User: The target is the PCI domain-containing protein 2 homolog from Neoptera.

Target sequence: MLLGFMPSKAVLEKYDLTQFIEVVEAVKQGNILQLNKAIQLHEVFFIKCGIYLLLEKLKTITFRNLFKKVYLLMKTHQIPIDSLLIALQYNELKDIDLDETQCIVSNLIYEGKIKGYISHQHKKLVVSKQNAFPGLSTLS

Starting binder: SLLMMRKARAQLIIIIAMFQGERAFMKALKEAYDAGLITKKQVKAMKEVFEQYKKEQAEEDGLNN

Modelled complex:
Amino acid sequence: MLLGFMPSKAVLEKYDLTQFIEVVEAVKQGNILQLNKAIQLHEVFFIKCGIYLLLEKLKTITFRNLFKKVYLLMKTHQIPIDSLLIALQYNELKDIDLDETQCIVSNLIYEGKIKGYISHQHKKLVVSKQNAFPGLSTLS
Amino acid sequence: SLLMMRKARAQLIIIIAMFQGERAFMKALKEAYDAGLITKKQVKAMKEVFEQYKKEQAEEDGLNN
């Protein structure tokens, strides 16, 4: 439905919520390209320490959500690292290699965002059969 | 400006808190509202976004099992 109302204050509030929603959707979907566009991230221009840490947290959550989508699509508890690499490349991380992909995965495991381990022999992320990607804590 | 930076930072904190849980989300909302960094209309809309996210996560958890 189209809203034909032109109050300047209401337009400003919608604008603020539009950026908020765009970031939320990018993070939810693991869409790293959309995330960068929504908040206009540039490593060369990052200058604020507190904002940088917040942006890193958003990127980590976005990686976790992207890899969860791969996990759900492949319907296996042993996810080839190559599949995660391909997902990152589809999100325009075109210079990323396998070692960098493993570093991202290792960090997610260390932070508890993935329950599992990397099988270096088989080049696979082996995840727990239950709660492989821990989500929101529900109220007790 | 400094205010604009504080408002942007508050929104990022709220988004991160959405992915940490309801206690973290509500705390981040209250802190931002009490600091004058978000409006009452924004609080309501952000709560609606969070409720939709919780619903989507519950559906995903059903598929993940």
């Amino acid at each position: 439905m189209l809203l034909g109302f032109m109050p300047s204050k209401a337009v400003l509030e919608k604008y603020d919520l539009t950026q908020f929603i765009e970031v939320v959707e990018a993070v939810k979907q693991g869409n790293i390209l959309q995330l960068n566009k929504a908040i206009q991230l540039h490593e060369v221009f990052f200058i604020k320490c507190g904002i940088y840490l917040l942006l890193e947290k958003l990127k980590t959550i976005t990686f976790r959500n992207l890899f969860k989508k791969v996990y759900l699509l492949m319907k296996t508890h042993q996810i080839p690292i190559d599949s995660l690499l391909i997902a990152l490349q589809y999100n325009e991380l075109k210079d990323i290699d396998l070692d960098e992909t493993q570093c991202i995965v290792s960090n997610l495991i260390y932070e508890g965002k993935i329950k599992g381990y990397i099988s270096h022999q088989h080049k696979k992320l082996v995840v727990s059969k239950q709660n492989a990607f821990p989500g929101l804590s529900t109220l007790s | 400006s400094l205010l604009m930076m504080r408002k942007a930072r508050a929104q990022l904190i709220i988004i991160i808190a959405m992915f940490q849980g309801e206690r973290a989300f509500m705390k981040a909302l209250k802190e931002a509202y009490d600091a004058g960094l978000i409006t009452k209309k924004q609080v309501k809309a952000m709560k609606e976004v969070f409720e939709q996210y919780k619903k989507e996560q519950a559906e995903e958890d059903g598929l993940n099992n």

All structures and binding outcomes here are computed, with no experiment behind them.

What does the binder edit pair F19L/A45V do?

Advisor: F19 rests against target V27, K28 and I61, while A45 grazes target L17. Predicted affinity is much lower, so the starting binder remains the reference. The candidate has no reliable placement, possibly because leucine cannot fill the ring's space, though either edit could be responsible.

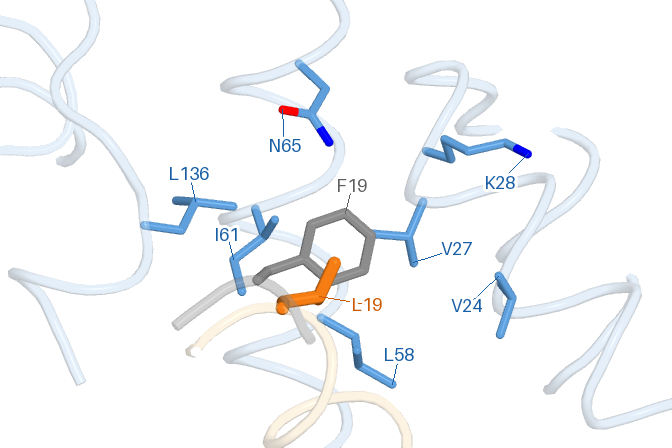
F19L near target V27, K28 and I61, with the old side chain gray, the new one orange and target residues blue. Each close-up shows one of several predicted models, with close polar atoms joined by dashes; the description keeps to bonds found in a majority of the models.

User: How about M18R/Y53F?

Advisor: M18 touches target V24, and Y53 lies against target K28 and L136. This candidate is expected to be a much weaker binder. Its position is uncertain, but arginine may be unwelcome beside nonpolar V24, and the missing tyrosine hydroxyl could also matter.

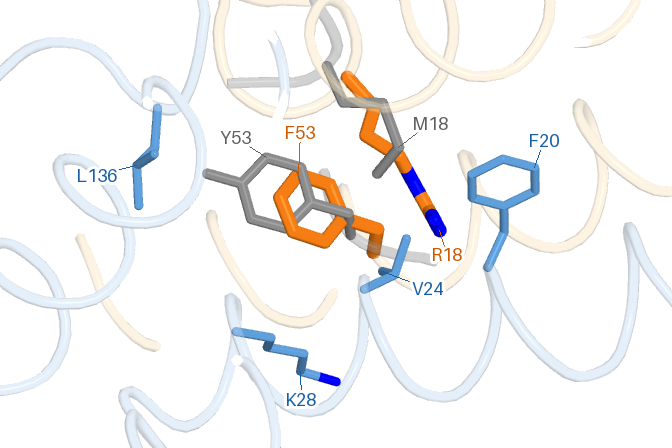
M18R and Y53F beside target F20, V24, K28 and L136.

User: What happens with Q11R/A24K?

Advisor: Q11, in the first helix, touches target F20; A24, in the second, has no lasting target contact. Predicted affinity is higher, and this candidate becomes the reference. R11 forms a salt bridge with target D16 and hydrogen-bonds to its backbone. Since K24 finds no steady partner, that charge pairing is the likelier cause, although neither edit is tested alone.

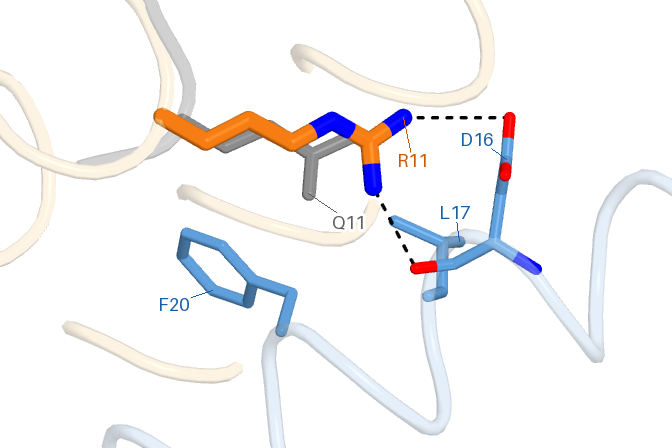
Q11R beside target D16, L17 and F20.

User: And R11H/F19Y?

Advisor: R11 pairs with target D16, and F19 meets target V27, K28 and I61. Predicted affinity is far lower. H11 touches target F20 instead of D16. Y19 keeps V27 and I61 and hydrogen-bonds to target N65 and S137, while binder Y53 leaves K28. The new bonds may not repay the lost salt bridge and altered packing.

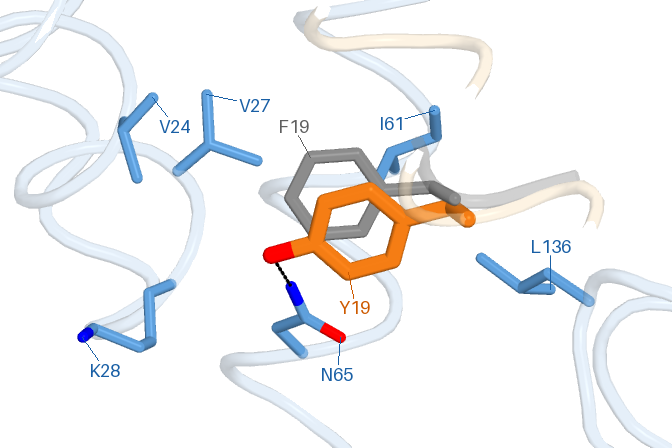
F19Y among target V27, K28, I61 and N65.

User: What comes of M18F/V49N?

Advisor: M18 contacts target V24, and V49, in the third helix, contacts target F20 and I21. The candidate is expected to be a weaker binder. F18 spreads across target F20, V24 and K28, but N49 loses I21, and binder R11 loses its backbone bond to target D16. A polar amide probably suits this greasy patch poorly.

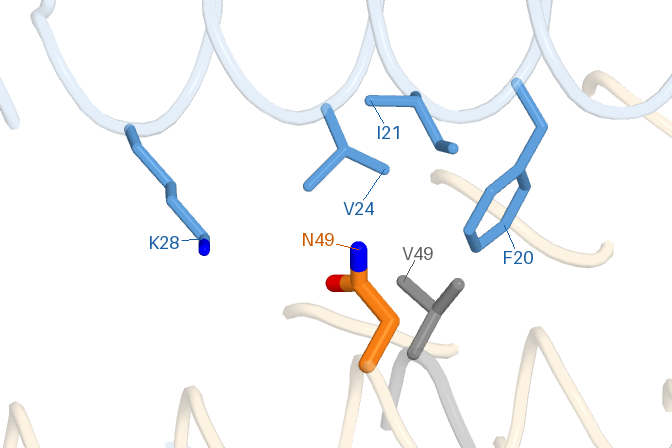
V49N near target F20, I21 and V24.

User: How does R9K/F50Y fare?

Advisor: R9 lies along target I51 and L54, while F50 makes no consistent target contact. Predicted affinity is much lower. K9 keeps both partners and Y50 gains none, yet the binder shifts, losing the hydrogen bond to target D16 and Y53's contact with target L136. The local contacts do not explain that shift.

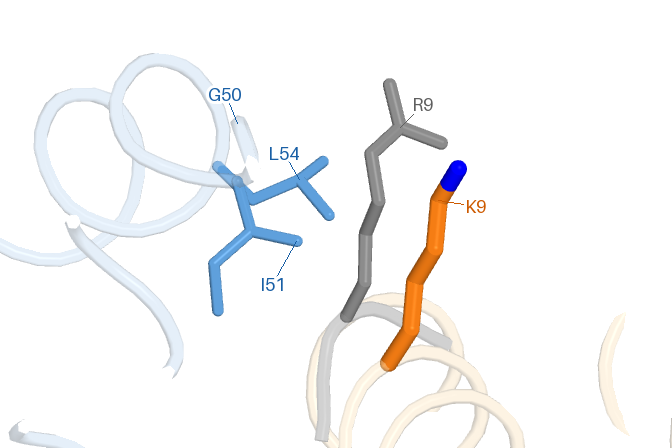
R9K alongside target G50, I51 and L54.

User: What about M18Q/F19M?

Advisor: M18 sits on target V24, and F19 on target V27, K28 and I61. A far weaker binder is expected. No dependable binding arrangement emerges. Making one side chain polar and replacing its neighbour's ring with a flexible chain may erode the hydrophobic face.

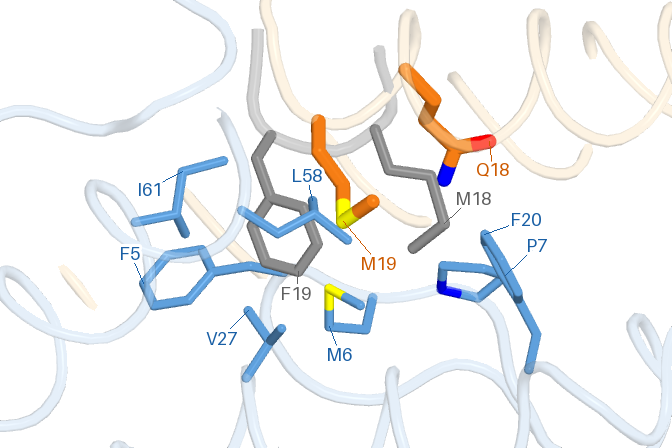
F19M and M18Q with target F20, V27, L58 and I61.

User: What is predicted for M5V/I13V?

Advisor: In the first helix, M5 touches target I47 and I13 touches target L54. Predicted affinity is much lower. V5 only brushes target F45, while V13 still reaches L54. Both side chains shrink, so they may bury less surface, and valine also favors helices less than methionine does.

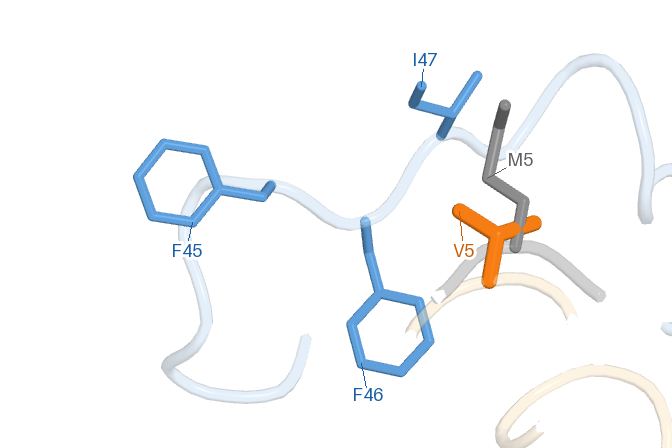
M5V near target F45, F46 and I47.

User: And R11M/Q20E?

Advisor: R11 bridges to target D16, and Q20 skims target L139 and S140. This is expected to be a much weaker binder. M11 settles against target Q19 and F20, and E20 just reaches target L136. Losing the charge pair plausibly contributes, as with R11H, despite new contacts from binder T39 and K41 to target E13.

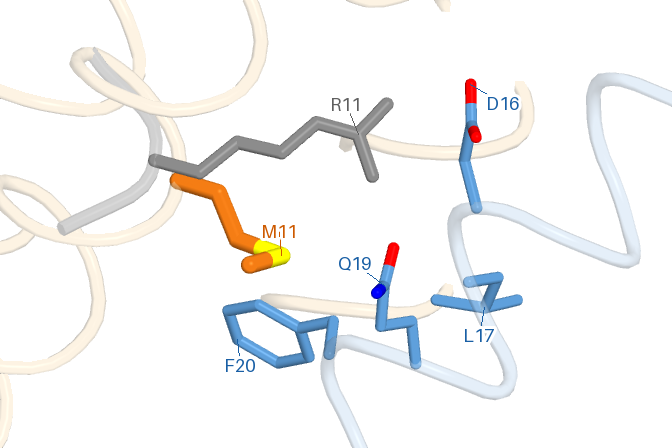
R11M beside target D16, Q19 and F20.

User: What does I14M/I15L do?

Advisor: I14 touches target F20, and I15 nestles among target F20, V23, V24 and L58. Predicted affinity is far lower. M14 has no stable contact, L15 loses V24, and the binder moves. Both replacements are hydrophobic, which suggests that side-chain shape matters here too.

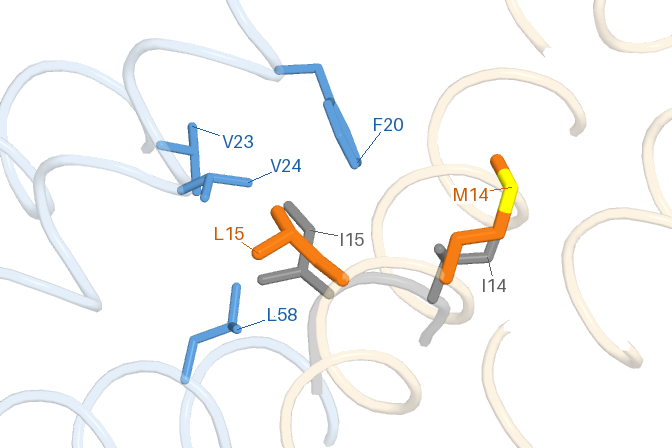
I15L and I14M against target F20, V23, V24 and L58.

User: How about I16S/D61E?

Advisor: I16 lies against target L54, K57 and L58, and D61 hydrogen-bonds to target S137. Predicted affinity is lower. S16 only grazes K57 and L58, and E61 holds no partner. Serine is probably too small and polar for this surface, though the lost hydrogen bond may share the blame.

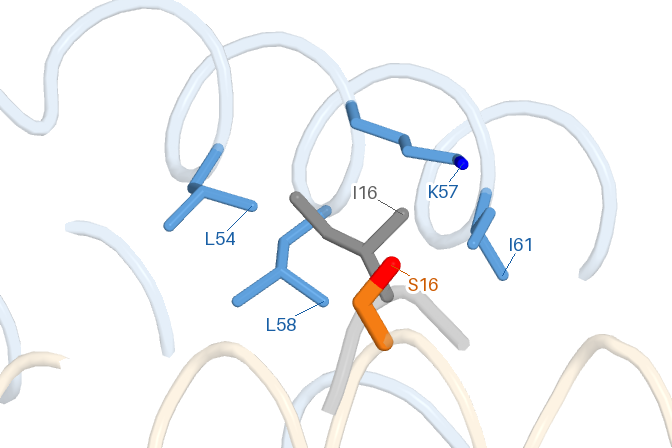
I16S near target L54, K57 and L58.

User: What happens with M18I/G21N?

Advisor: M18 contacts target V24, while G21, in a loop, has no lasting target contact. The candidate is expected to be a stronger binder and becomes the reference, retaining Q11R/A24K. I18 now leans on target F20, and N21 reaches target S137. A snugger hydrophobic fit, the added loop contact or both could account for the gain.

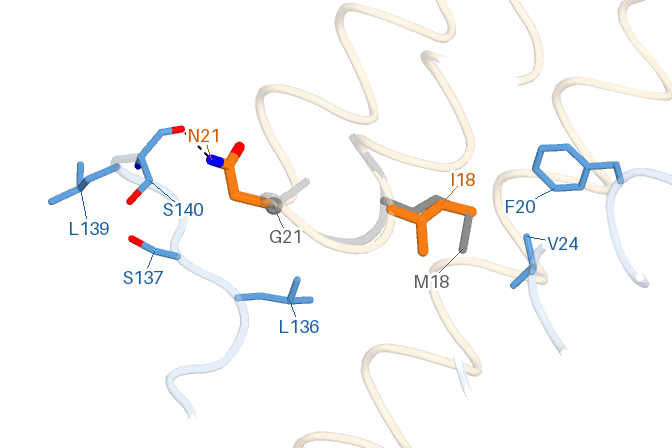
M18I and G21N with target F20, V24 and S137.

User: What follows from I16V/Q42E?

Advisor: I16 rests on target L54 and L58, and Q42 lightly touches target E13 and D16. Predicted affinity is much lower. V16 trades L54 for target K57, E42 meets E13 and sits near the negative D16, and binder N21 leaves target S137. Charge repulsion and reduced packing are both plausible causes.

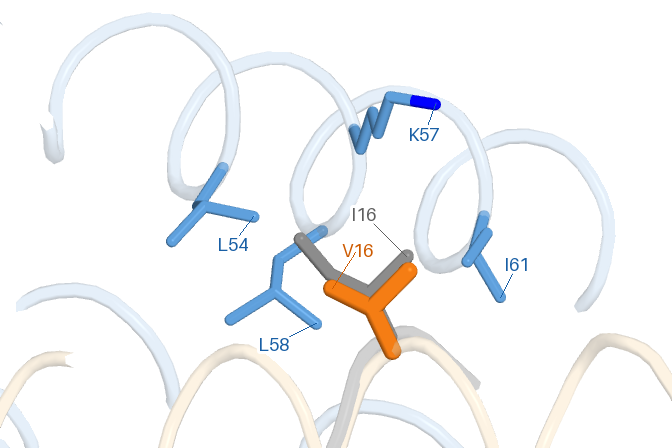
I16V beside target L54, K57 and L58.

User: And F19V/K24A?

Advisor: F19 covers target V24, V27, K28 and I61, whereas K24 has no regular target partner. A much weaker binder is expected. The candidate cannot be placed with confidence. K24A merely restores the starting residue, so removing the large ring is the likelier cause.

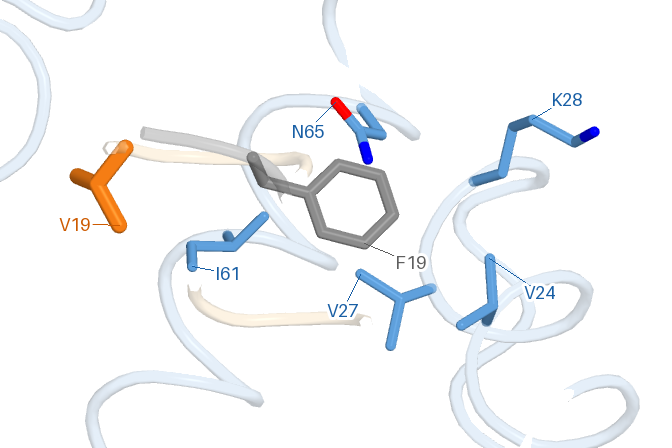
F19V overlaid on the reference's pose, near target V24, V27, K28 and I61.

User: How does I15L/T39H compare?

Advisor: I15 contacts target F20, V23, V24 and L58, and loop residue T39 contacts target E13. Predicted affinity is lower. H39 keeps E13, but L15 loses L58 and binder V49 slips off F20. Leucine again misses one of isoleucine's partners, suggesting that its branching fits less well.

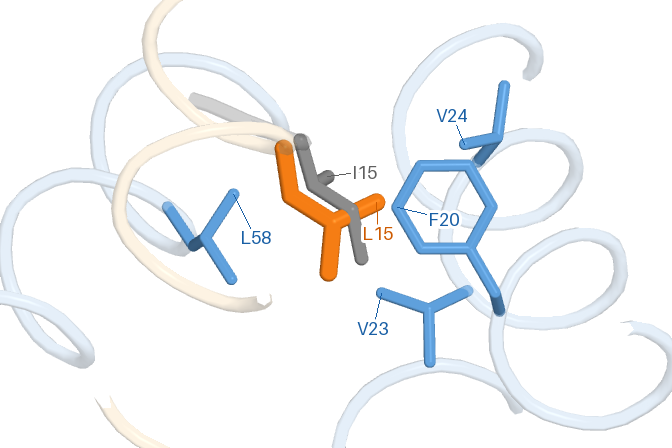
I15L among target F20, V23, V24 and L58.

User: What about E56D/Q57S?

Advisor: E56 forms a salt bridge with target K28, and Q57 hydrogen-bonds to target K68. This candidate is expected to be a far weaker binder. Its placement is too uncertain to assign contacts, but the shorter side chains may fail to reach those lysines, even with the negative charge preserved.

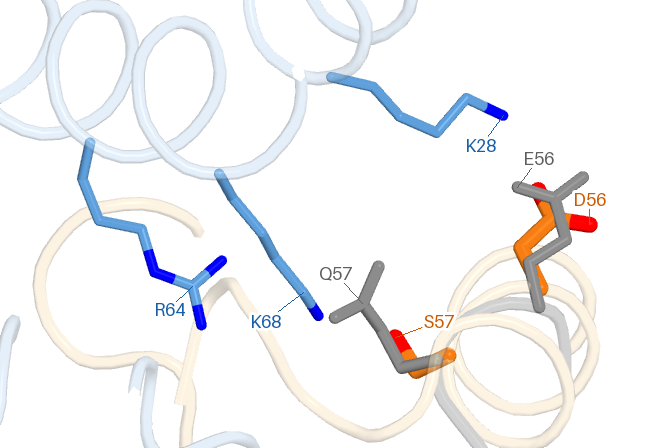
Q57S and E56D overlaid on the reference's pose, near target K28, R64 and K68.

User: What comes of I13F/I18Y?

Advisor: I13 sits against target L54, and I18 against target F20. Predicted affinity is much lower, with no trustworthy bound structure. The two rings may crowd the interface, although position 18 accommodates a ring in the M18F candidate, so bulk there is an uncertain explanation.

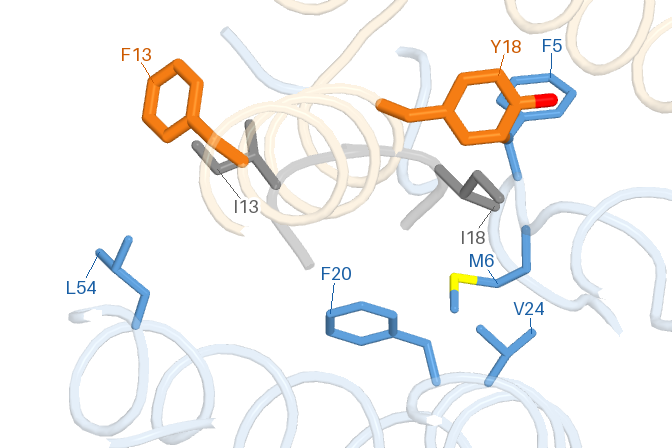
I18Y and I13F with target F20, V24 and L54.

User: And I18V/V49A?

Advisor: I18 and V49 both touch target F20, and V49 also meets target V24. A much weaker binder is expected. V18 only skims those two residues, and A49 scarcely reaches F20. Trimming both side chains probably leaves this patch loosely covered.

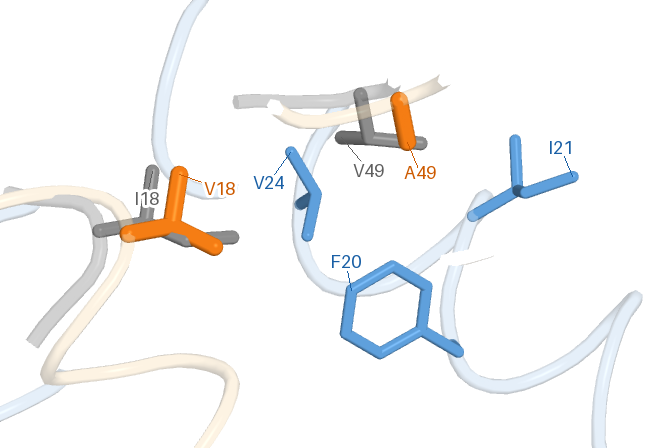
V49A and I18V near target F20, I21 and V24.

User: Which design comes out best overall?

Advisor: It is the reference carrying Q11R/M18I/G21N/A24K, whose predicted affinity is much higher than the starting binder's and whose interface is confidently modelled.

Final binder: SLLMMRKARARLIIIIAIFQNERKFMKALKEAYDAGLITKKQVKAMKEVFEQYKKEQAEEDGLNN

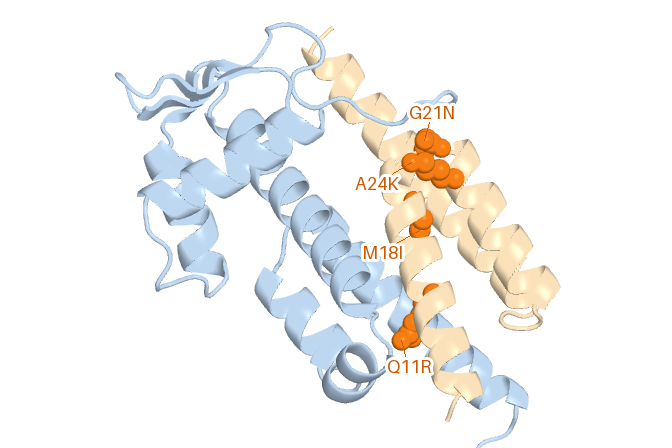
The whole final complex, with the target pale blue, the binder pale orange and side chains that differ from the start as orange spheres.

User: What does this target want from a binder?

Advisor: The predictions favor a closely fitted hydrophobic face on the first and third helices. Binder I14, I15, I18, M46 and V49 surround target F20, binder I13 and I16 cover target L54, and binder F19 spans target V24, V27, K28 and I61. Isoleucine is preferred at 13, 15 and 16, and every candidate replacing F19 has much lower predicted affinity.

Around that core, they favor polar side chains with enough reach. Binder R11 pairs with target D16 when introduced and hydrogen-bonds to target Q19 in the final model. Binder N21 meets target S137, E56 pairs with target K28, and Q57, E60 and D61 engage target K68.

Because the edits come in pairs, these individual preferences remain inferences. Taken together, the predictions argue against shrinking core side chains or making them polar, adding rings at 13 and 18 together, shortening 56 and 57, and placing negative charge beside target D16.